Interviewer: What is the starting design, and how does it sit?

Designer: It is a 63-residue minibinder against a VOC domain-containing protein from the Terrabacteria group. Every structure and binding outcome here is predicted, not measured.

Interviewer: The target reads: MTSNHITSLHIRSVPVLDQDEALDFYTSHLGFEVRDDIDLGFMRWLTVGVPGQDTSLLLELVGGPQHDEATAAQVRELVTKGALGGLFLQSSDVHATYAALVDAGVEVTQEPVQQPYGTDFGIRDPFGNHIRIAQPNGASPQEVQEQYDSADA

The starting binder reads: MRKVILYVHLRFPDGNGGSYDEEHEIVVPLDPDNPVTPEKVIEALEYESERYNIELEIEMEVQ

Backbone model:
Amino acid sequence: MTSNHITSLHIRSVPVLDQDEALDFYTSHLGFEVRDDIDLGFMRWLTVGVPGQDTSLLLELVGGPQHDEATAAQVRELVTKGALGGLFLQSSDVHATYAALVDAGVEVTQEPVQQPYGTDFGIRDPFGNHIRIAQPNGASPQEVQEQYDSADA
Amino acid sequence: MRKVILYVHLRFPDGNGGSYDEEHEIVVPLDPDNPVTPEKVIEALEYESERYNIELEIEMEVQ
Repeated sequence: MTSNHITSLHIRSVPVLDQDEALDFYTSHLGFEVRDDIDLGFMRWLTVGVPGQDTSLLLELVGGPQHDEATAAQVRELVTKGALGGLFLQSSDVHATYAALVDAGVEVTQEPVQQPYGTDFGIRDPFGNHIRIAQPNGASPQEVQEQYDSADA
Repeated sequence: MRKVILYVHLRFPDGNGGSYDEEHEIVVPLDPDNPVTPEKVIEALEYESERYNIELEIEMEVQ
């Protein structure tokens, strides 16, 4: 049973190196919708989300007030290397999603592979952030564990 | 055309124990089709000010 004090994951930041490029990628290629796009003067508050889901991604430009220049340079390097945390997304048709992303020239890190939990593949956004996209097959955690146990035998 | 003007004063820590100020004027048209509301702007400002220890002062004018 979850706690009544935390009710949702509201906003998750994603470090980006160019907010217009990020907006285009997440909306045109991943089907996110724009939630807020607000010029605050000192920064651009830019959020996107999956239609029908409440959680938003904050597409946050590296190098804002949160970091001095030396720190910002380190973060840019880590993003470019793909060394930061990634996103895990689901698709209703993973093969169609994969084909569309390949056709768009998106960097693929792993082609679709059938797993005990479903079929998934990996990409990067234009800045280097990892994104894993899966179509679940409906297996329970116990069923997935049983498949892994059988493979080891 | 009705609009809200937010007069925003920000004081940023400079990393050396001091601070620097910025003044911004944010204009929010009150068009039913405009998805940006004064409340959303204020919420975003409060998020960023708390996150980065920015001192925030806002004055609002309806025109």

Designer: Two binder strands and a helix cover a hydrophobic patch formed by target I38, L40, F42, M43 and W45. Alongside it, binder K40 and R51 form salt bridges with target D36 and E60, respectively.

Interviewer: Does L10E/A44F reduce the binder's affinity?

Designer: Yes, predicted affinity falls, and no reliable pose emerges. In the parent, binder L10 touches target F42, and binder A44 meets target L40 and W45. Burying a charge could be costly, but neither mutation is isolated.

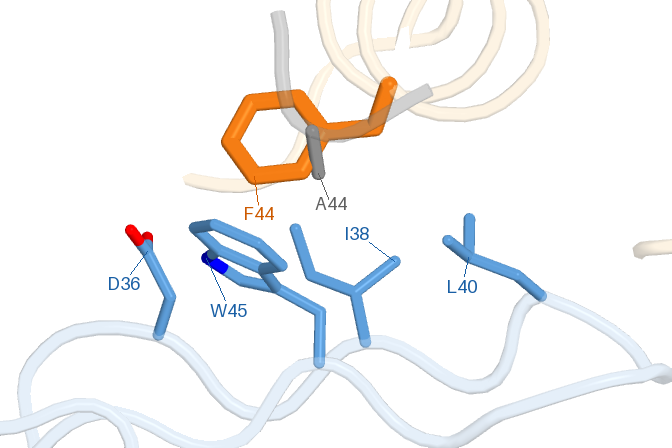
Binder A44F near target D36, I38, L40 and W45, with the old side chain gray, the new one orange and target residues blue. Dashes in these pictures mark polar contacts in a single prediction; only those that persist from model to model count as bonds in the text.

Interviewer: Does Y52D outperform the parent?

Designer: No, it is predicted to underperform badly, with its placement uncertain. Binder Y52 hydrogen-bonds to target E60 and rests against Q66. Aspartate probably lacks that reach and brings negative charge toward an acid.

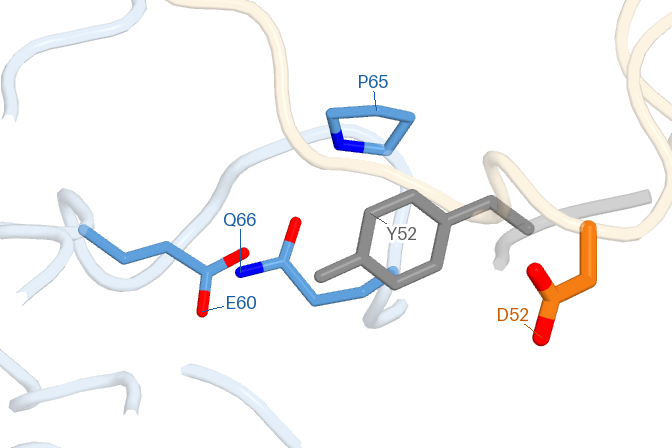
Binder Y52D laid onto the parent's pose, with target E60, P65 and Q66.

Interviewer: Is V36A worse at binding?

Designer: Yes, worse in the prediction, with no dependable pose. Binder V36, in a loop, leans on target I38, and alanine may be too short for that.

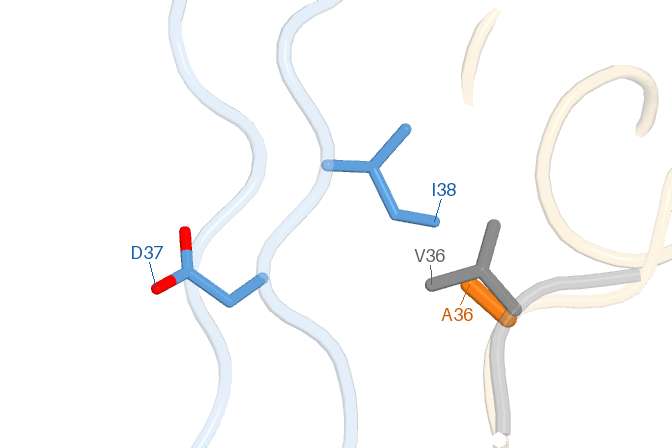
Binder V36A with target D37 and I38.

Interviewer: Might L45Q bind more poorly?

Designer: Yes, poorer binding is expected, and the pose becomes doubtful. The binder's helical L45 nestles against target L40 and F42, nonpolar neighbours that likely suit an amide poorly.

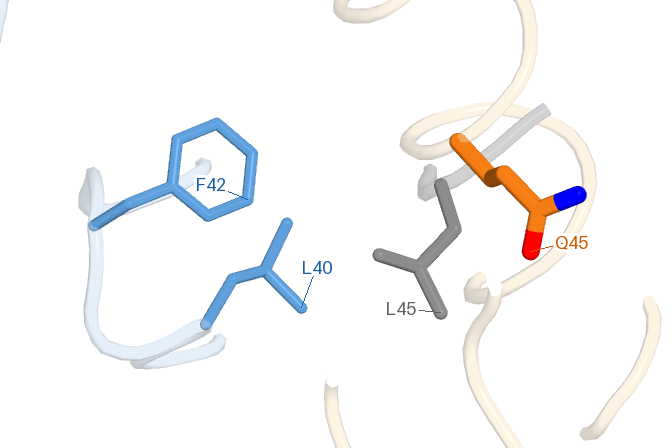
Binder L45Q with target L40 and F42.

Interviewer: Does L10M/V36L reduce affinity?

Designer: No, predicted affinity holds steady. Both replacements stay hydrophobic and keep their partners, target F42 and I38 respectively, while binder I54 also reaches F42. The parent stays.

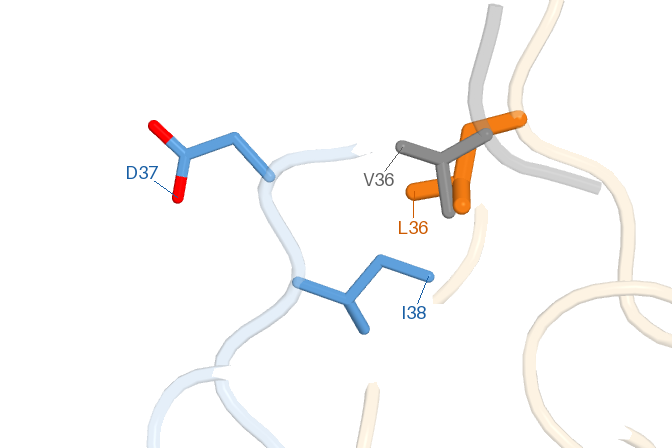
Binder V36L with target D37 and I38.

Interviewer: Does E22D/V41N outperform the parent?

Designer: No, it underperforms in the model and finds no convincing pose. Binder E22 only grazes target F42, whereas binder V41 sits against target I38. Losing that nonpolar contact is a plausible cause, though the mutations come together.

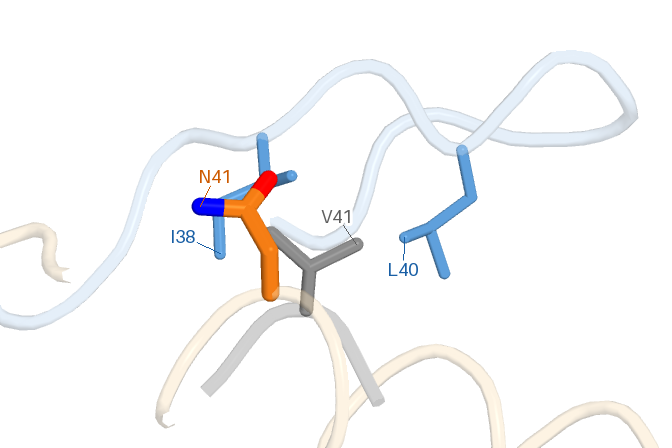
Binder V41N with target I38 and L40.

Interviewer: Is E48Q worse at binding?

Designer: No, it is predicted to be better, and becomes the parent. Binder E48 lies against target M43 and W45, but near the like charge of E60. Glutamine keeps the packing and hydrogen-bonds to E60, so relieving repulsion probably helps. Binder Y47 also gains a hydrogen bond to target H10.

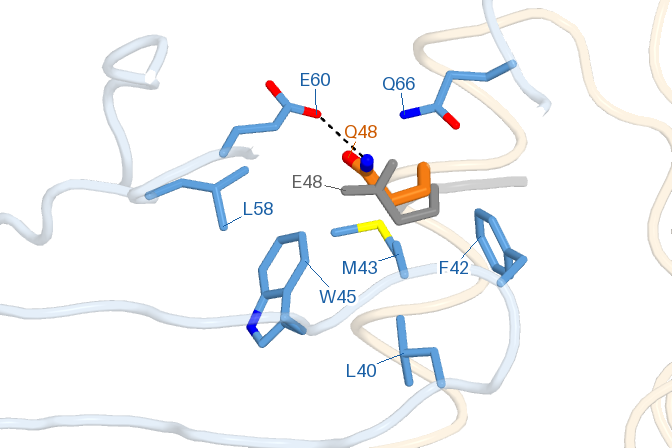
Binder E48Q with target L40, F42, M43, W45, L58, E60 and Q66.

Interviewer: Might E22L bind more poorly?

Designer: Yes, weaker binding is expected. The binder's strand glutamate brushes target F42 and P65, while leucine meets G41. Binder H24 shifts from target F42 toward D39 and L40, and binder F12 loses target P65. That rearrangement may cost more than it gains.

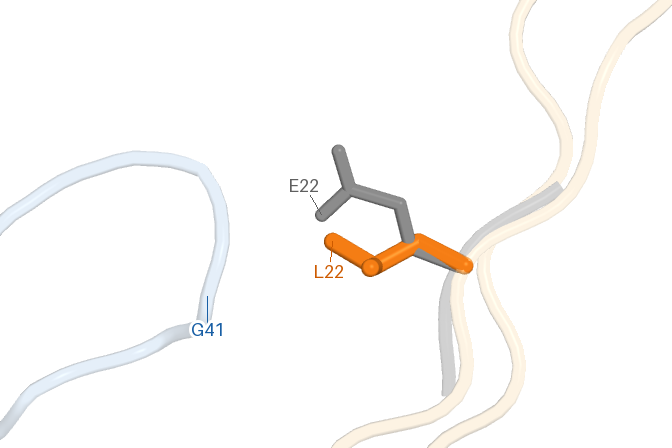
Binder E22L by target G41, with the old binder laid onto the new pose.

Interviewer: Does E22I reduce affinity?

Designer: Yes, computed affinity drops. Isoleucine makes no lasting target contact, binder H24 again leaves target F42, and binder A44 loses target L40. Hydrophobic residues here seem to unsettle neighbouring contacts.

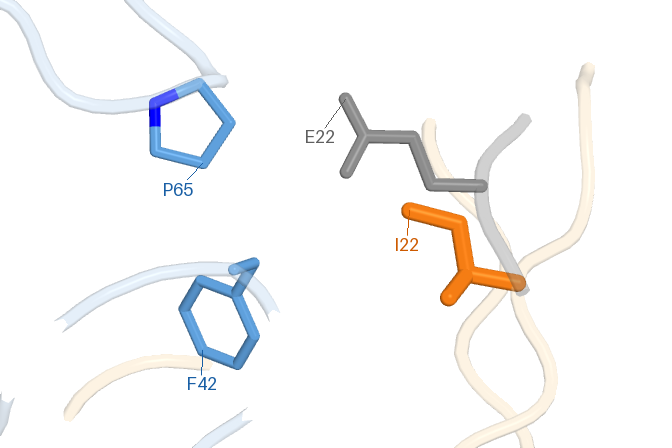
Binder E22I with target F42 and P65.

Interviewer: Does R51E/I54T outperform the parent?

Designer: No, it falls far short in the prediction, without a trustworthy pose. Binder R51 pairs with target E60 and hydrogen-bonds to S13, while binder I54 skims target F42 and Q66. The charge reversal and the more polar loop residue are both suspects.

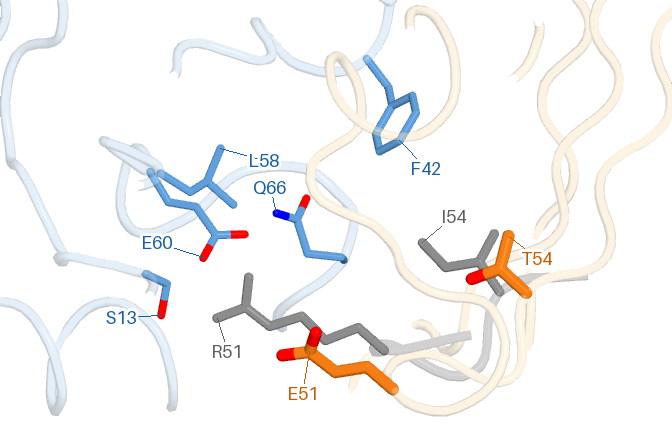
Binder R51E/I54T laid onto the parent's pose, with target S13, F42, L58, E60 and Q66.

Interviewer: Is K40L worse at binding?

Designer: Yes, it is predicted to be much worse, with no settled placement. Leucine cannot form binder K40's salt bridge to target D36, which suggests that this pairing anchors the helix.

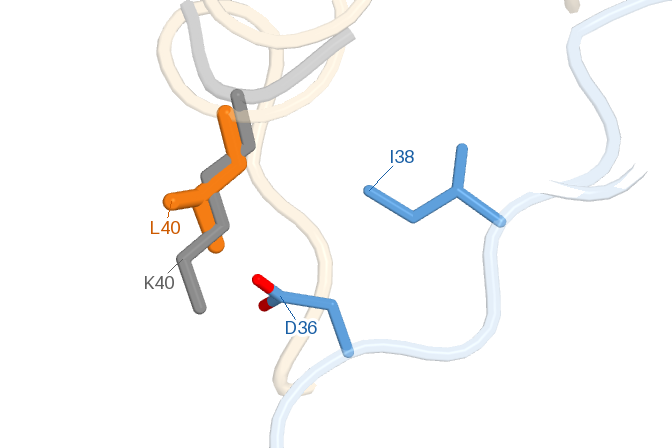
Binder K40L with target D36 and I38.

Interviewer: Might Y20L bind more poorly?

Designer: Yes, poorer binding is expected. In this parent, binder Y20 lies against target P65 and hydrogen-bonds to its backbone. Leucine, lacking the ring and hydroxyl, keeps neither contact, and binder F12 loses target F42.

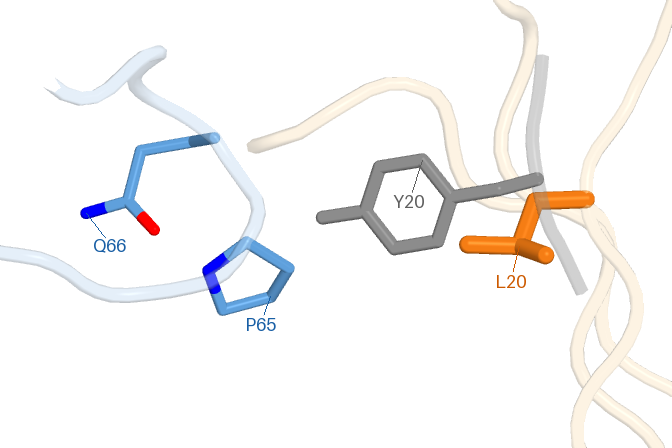
Binder Y20L with target P65 and Q66.

Interviewer: Does R51E alone reduce affinity?

Designer: No, modelled affinity is about unchanged, and the parent stays. The salt bridge to target E60 gives way to neighbouring like charges, though binder Y52 gains target F42, perhaps compensating. The earlier double mutant's decline therefore points to I54T or the combination.

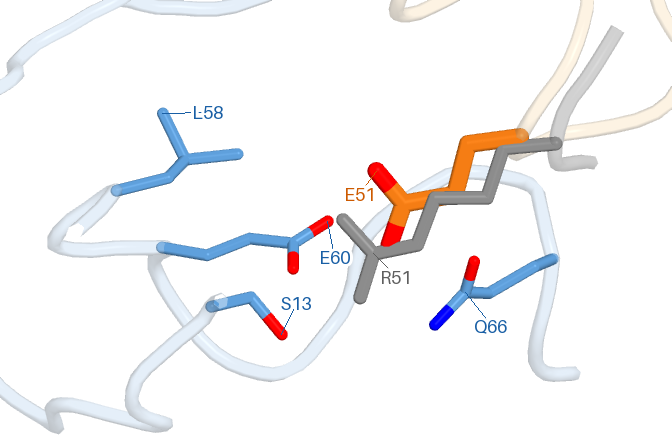
Binder R51E with target S13, L58, E60 and Q66.

Interviewer: Does L10M/R51H outperform the parent?

Designer: No, it is predicted to do far worse, and its pose is unreliable. The mutations alter the binder's contacts with target F42, S13 and E60. L10M is tolerated alongside V36L, which casts suspicion on histidine without isolating it.

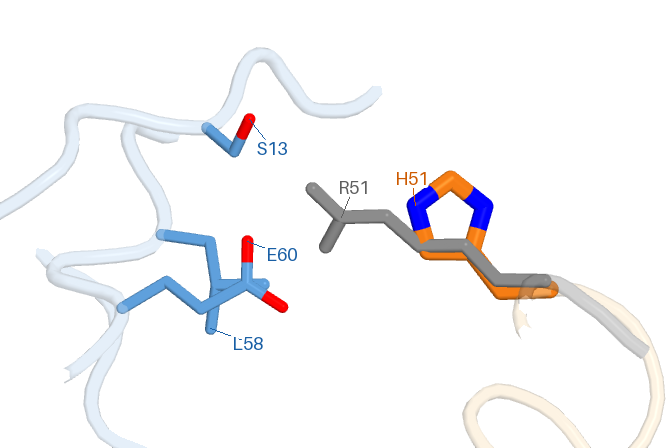
Binder R51H with target S13, L58 and E60.

Interviewer: Is A44Y worse at binding?

Designer: No, it is better in the prediction and is carried forward. Tyrosine keeps alanine's contacts with target L40 and W45 and adds I38, probably filling spare room beside the helix. Binder K40 also reaches target I38, and binder I26 gains target G41, although binder Y47 and Y52 lose hydrogen bonds.

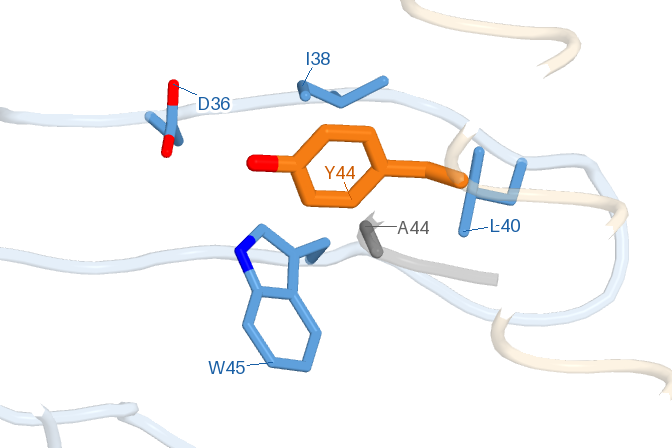
Binder A44Y with target D36, I38, L40 and W45.

Interviewer: Might V4A/E50V bind more poorly?

Designer: No, it is expected to bind better, and becomes the parent. Neither binder position, in strand and helix respectively, holds a target contact before or after, so direct contacts don't explain it. Binder Y52 does gain target F42 and recover its hydrogen bond to E60, suggesting an indirect effect.

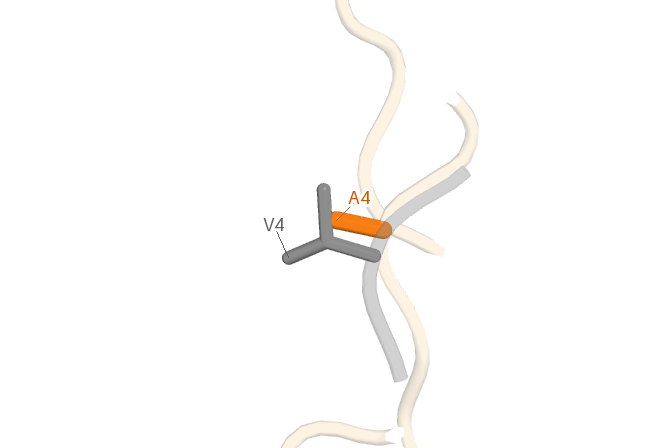
Binder V4A, with no target residue close enough to draw.

Interviewer: Does K40M/Q48S reduce affinity?

Designer: Yes, predicted affinity drops sharply. Methionine loses the salt bridge to target D36 and only grazes I38. Binder Q48 spans target L40, F42, M43 and W45 in this parent, but the shorter serine retains only F42. Either loss could matter.

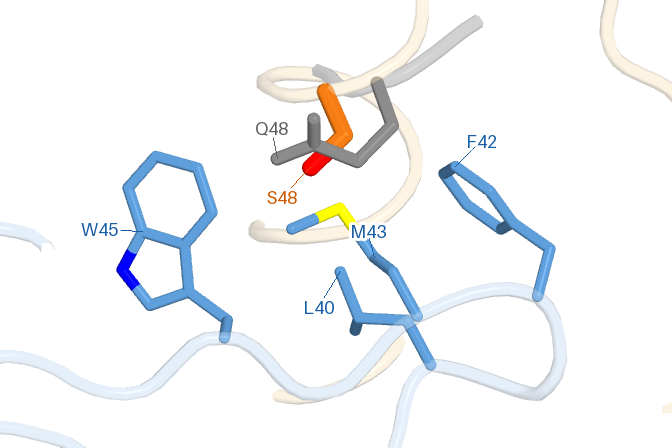
Binder Q48S with target L40, F42, M43 and W45.

Interviewer: Does R51H alone outperform the parent?

Designer: No, it underperforms in the model. Histidine gives up the salt bridge to target E60 and just brushes Q66. Since glutamate is tolerated here in an earlier parent, the likelier cause is wider disturbance: binder Y47 loses target W45, binder Q48 loses target L40, and binder Y52 loses its hydrogen bond to target E60.

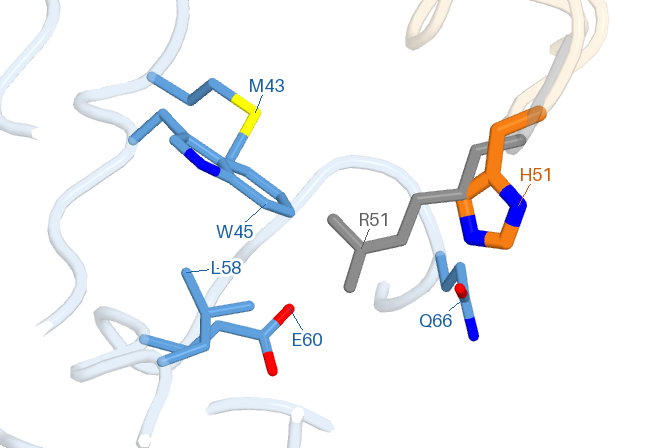
Binder R51H with target M43, W45, L58, E60 and Q66.

Interviewer: Which design comes out best?

Designer: V4A/A44Y/E48Q/E50V, predicted to bind far better than the start, with a confident interface in which binder Y44 also hydrogen-bonds to target D36.

Its sequence is: MRKAILYVHLRFPDGNGGSYDEEHEIVVPLDPDNPVTPEKVIEYLEYQSVRYNIELEIEMEVQ

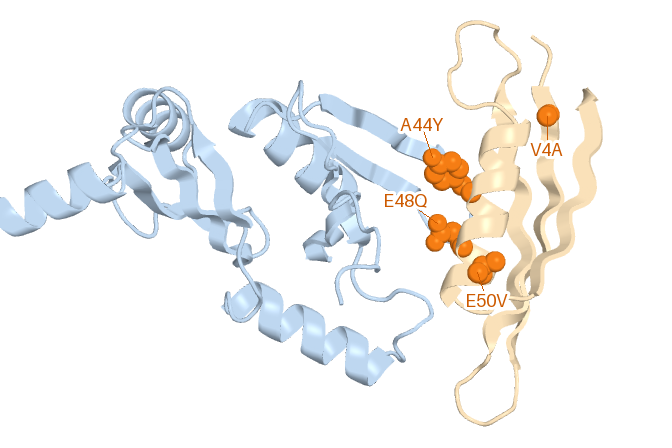
The final complex, with the target pale blue, the binder pale orange and side chains differing from the start as orange spheres.

Interviewer: What does this target want from a binder?

Designer: The predictions favor broad hydrophobic coverage of target I38, L40, F42 and W45, through nonpolar side chains at binder positions 10, 12, 26, 36 and 45 and tyrosine at 44. Around that core, they favor binder K40 against target D36, neutral Q48 and hydrogen-bonding Y52 near target E60, and binder Y20 by target P65. Binder position 51 accepts arginine or glutamate better than histidine. The changes to avoid are shrinking binder V36, making binder L45 polar, removing binder K40's charge, placing acids at 48 or 52, and putting leucine or isoleucine at 22.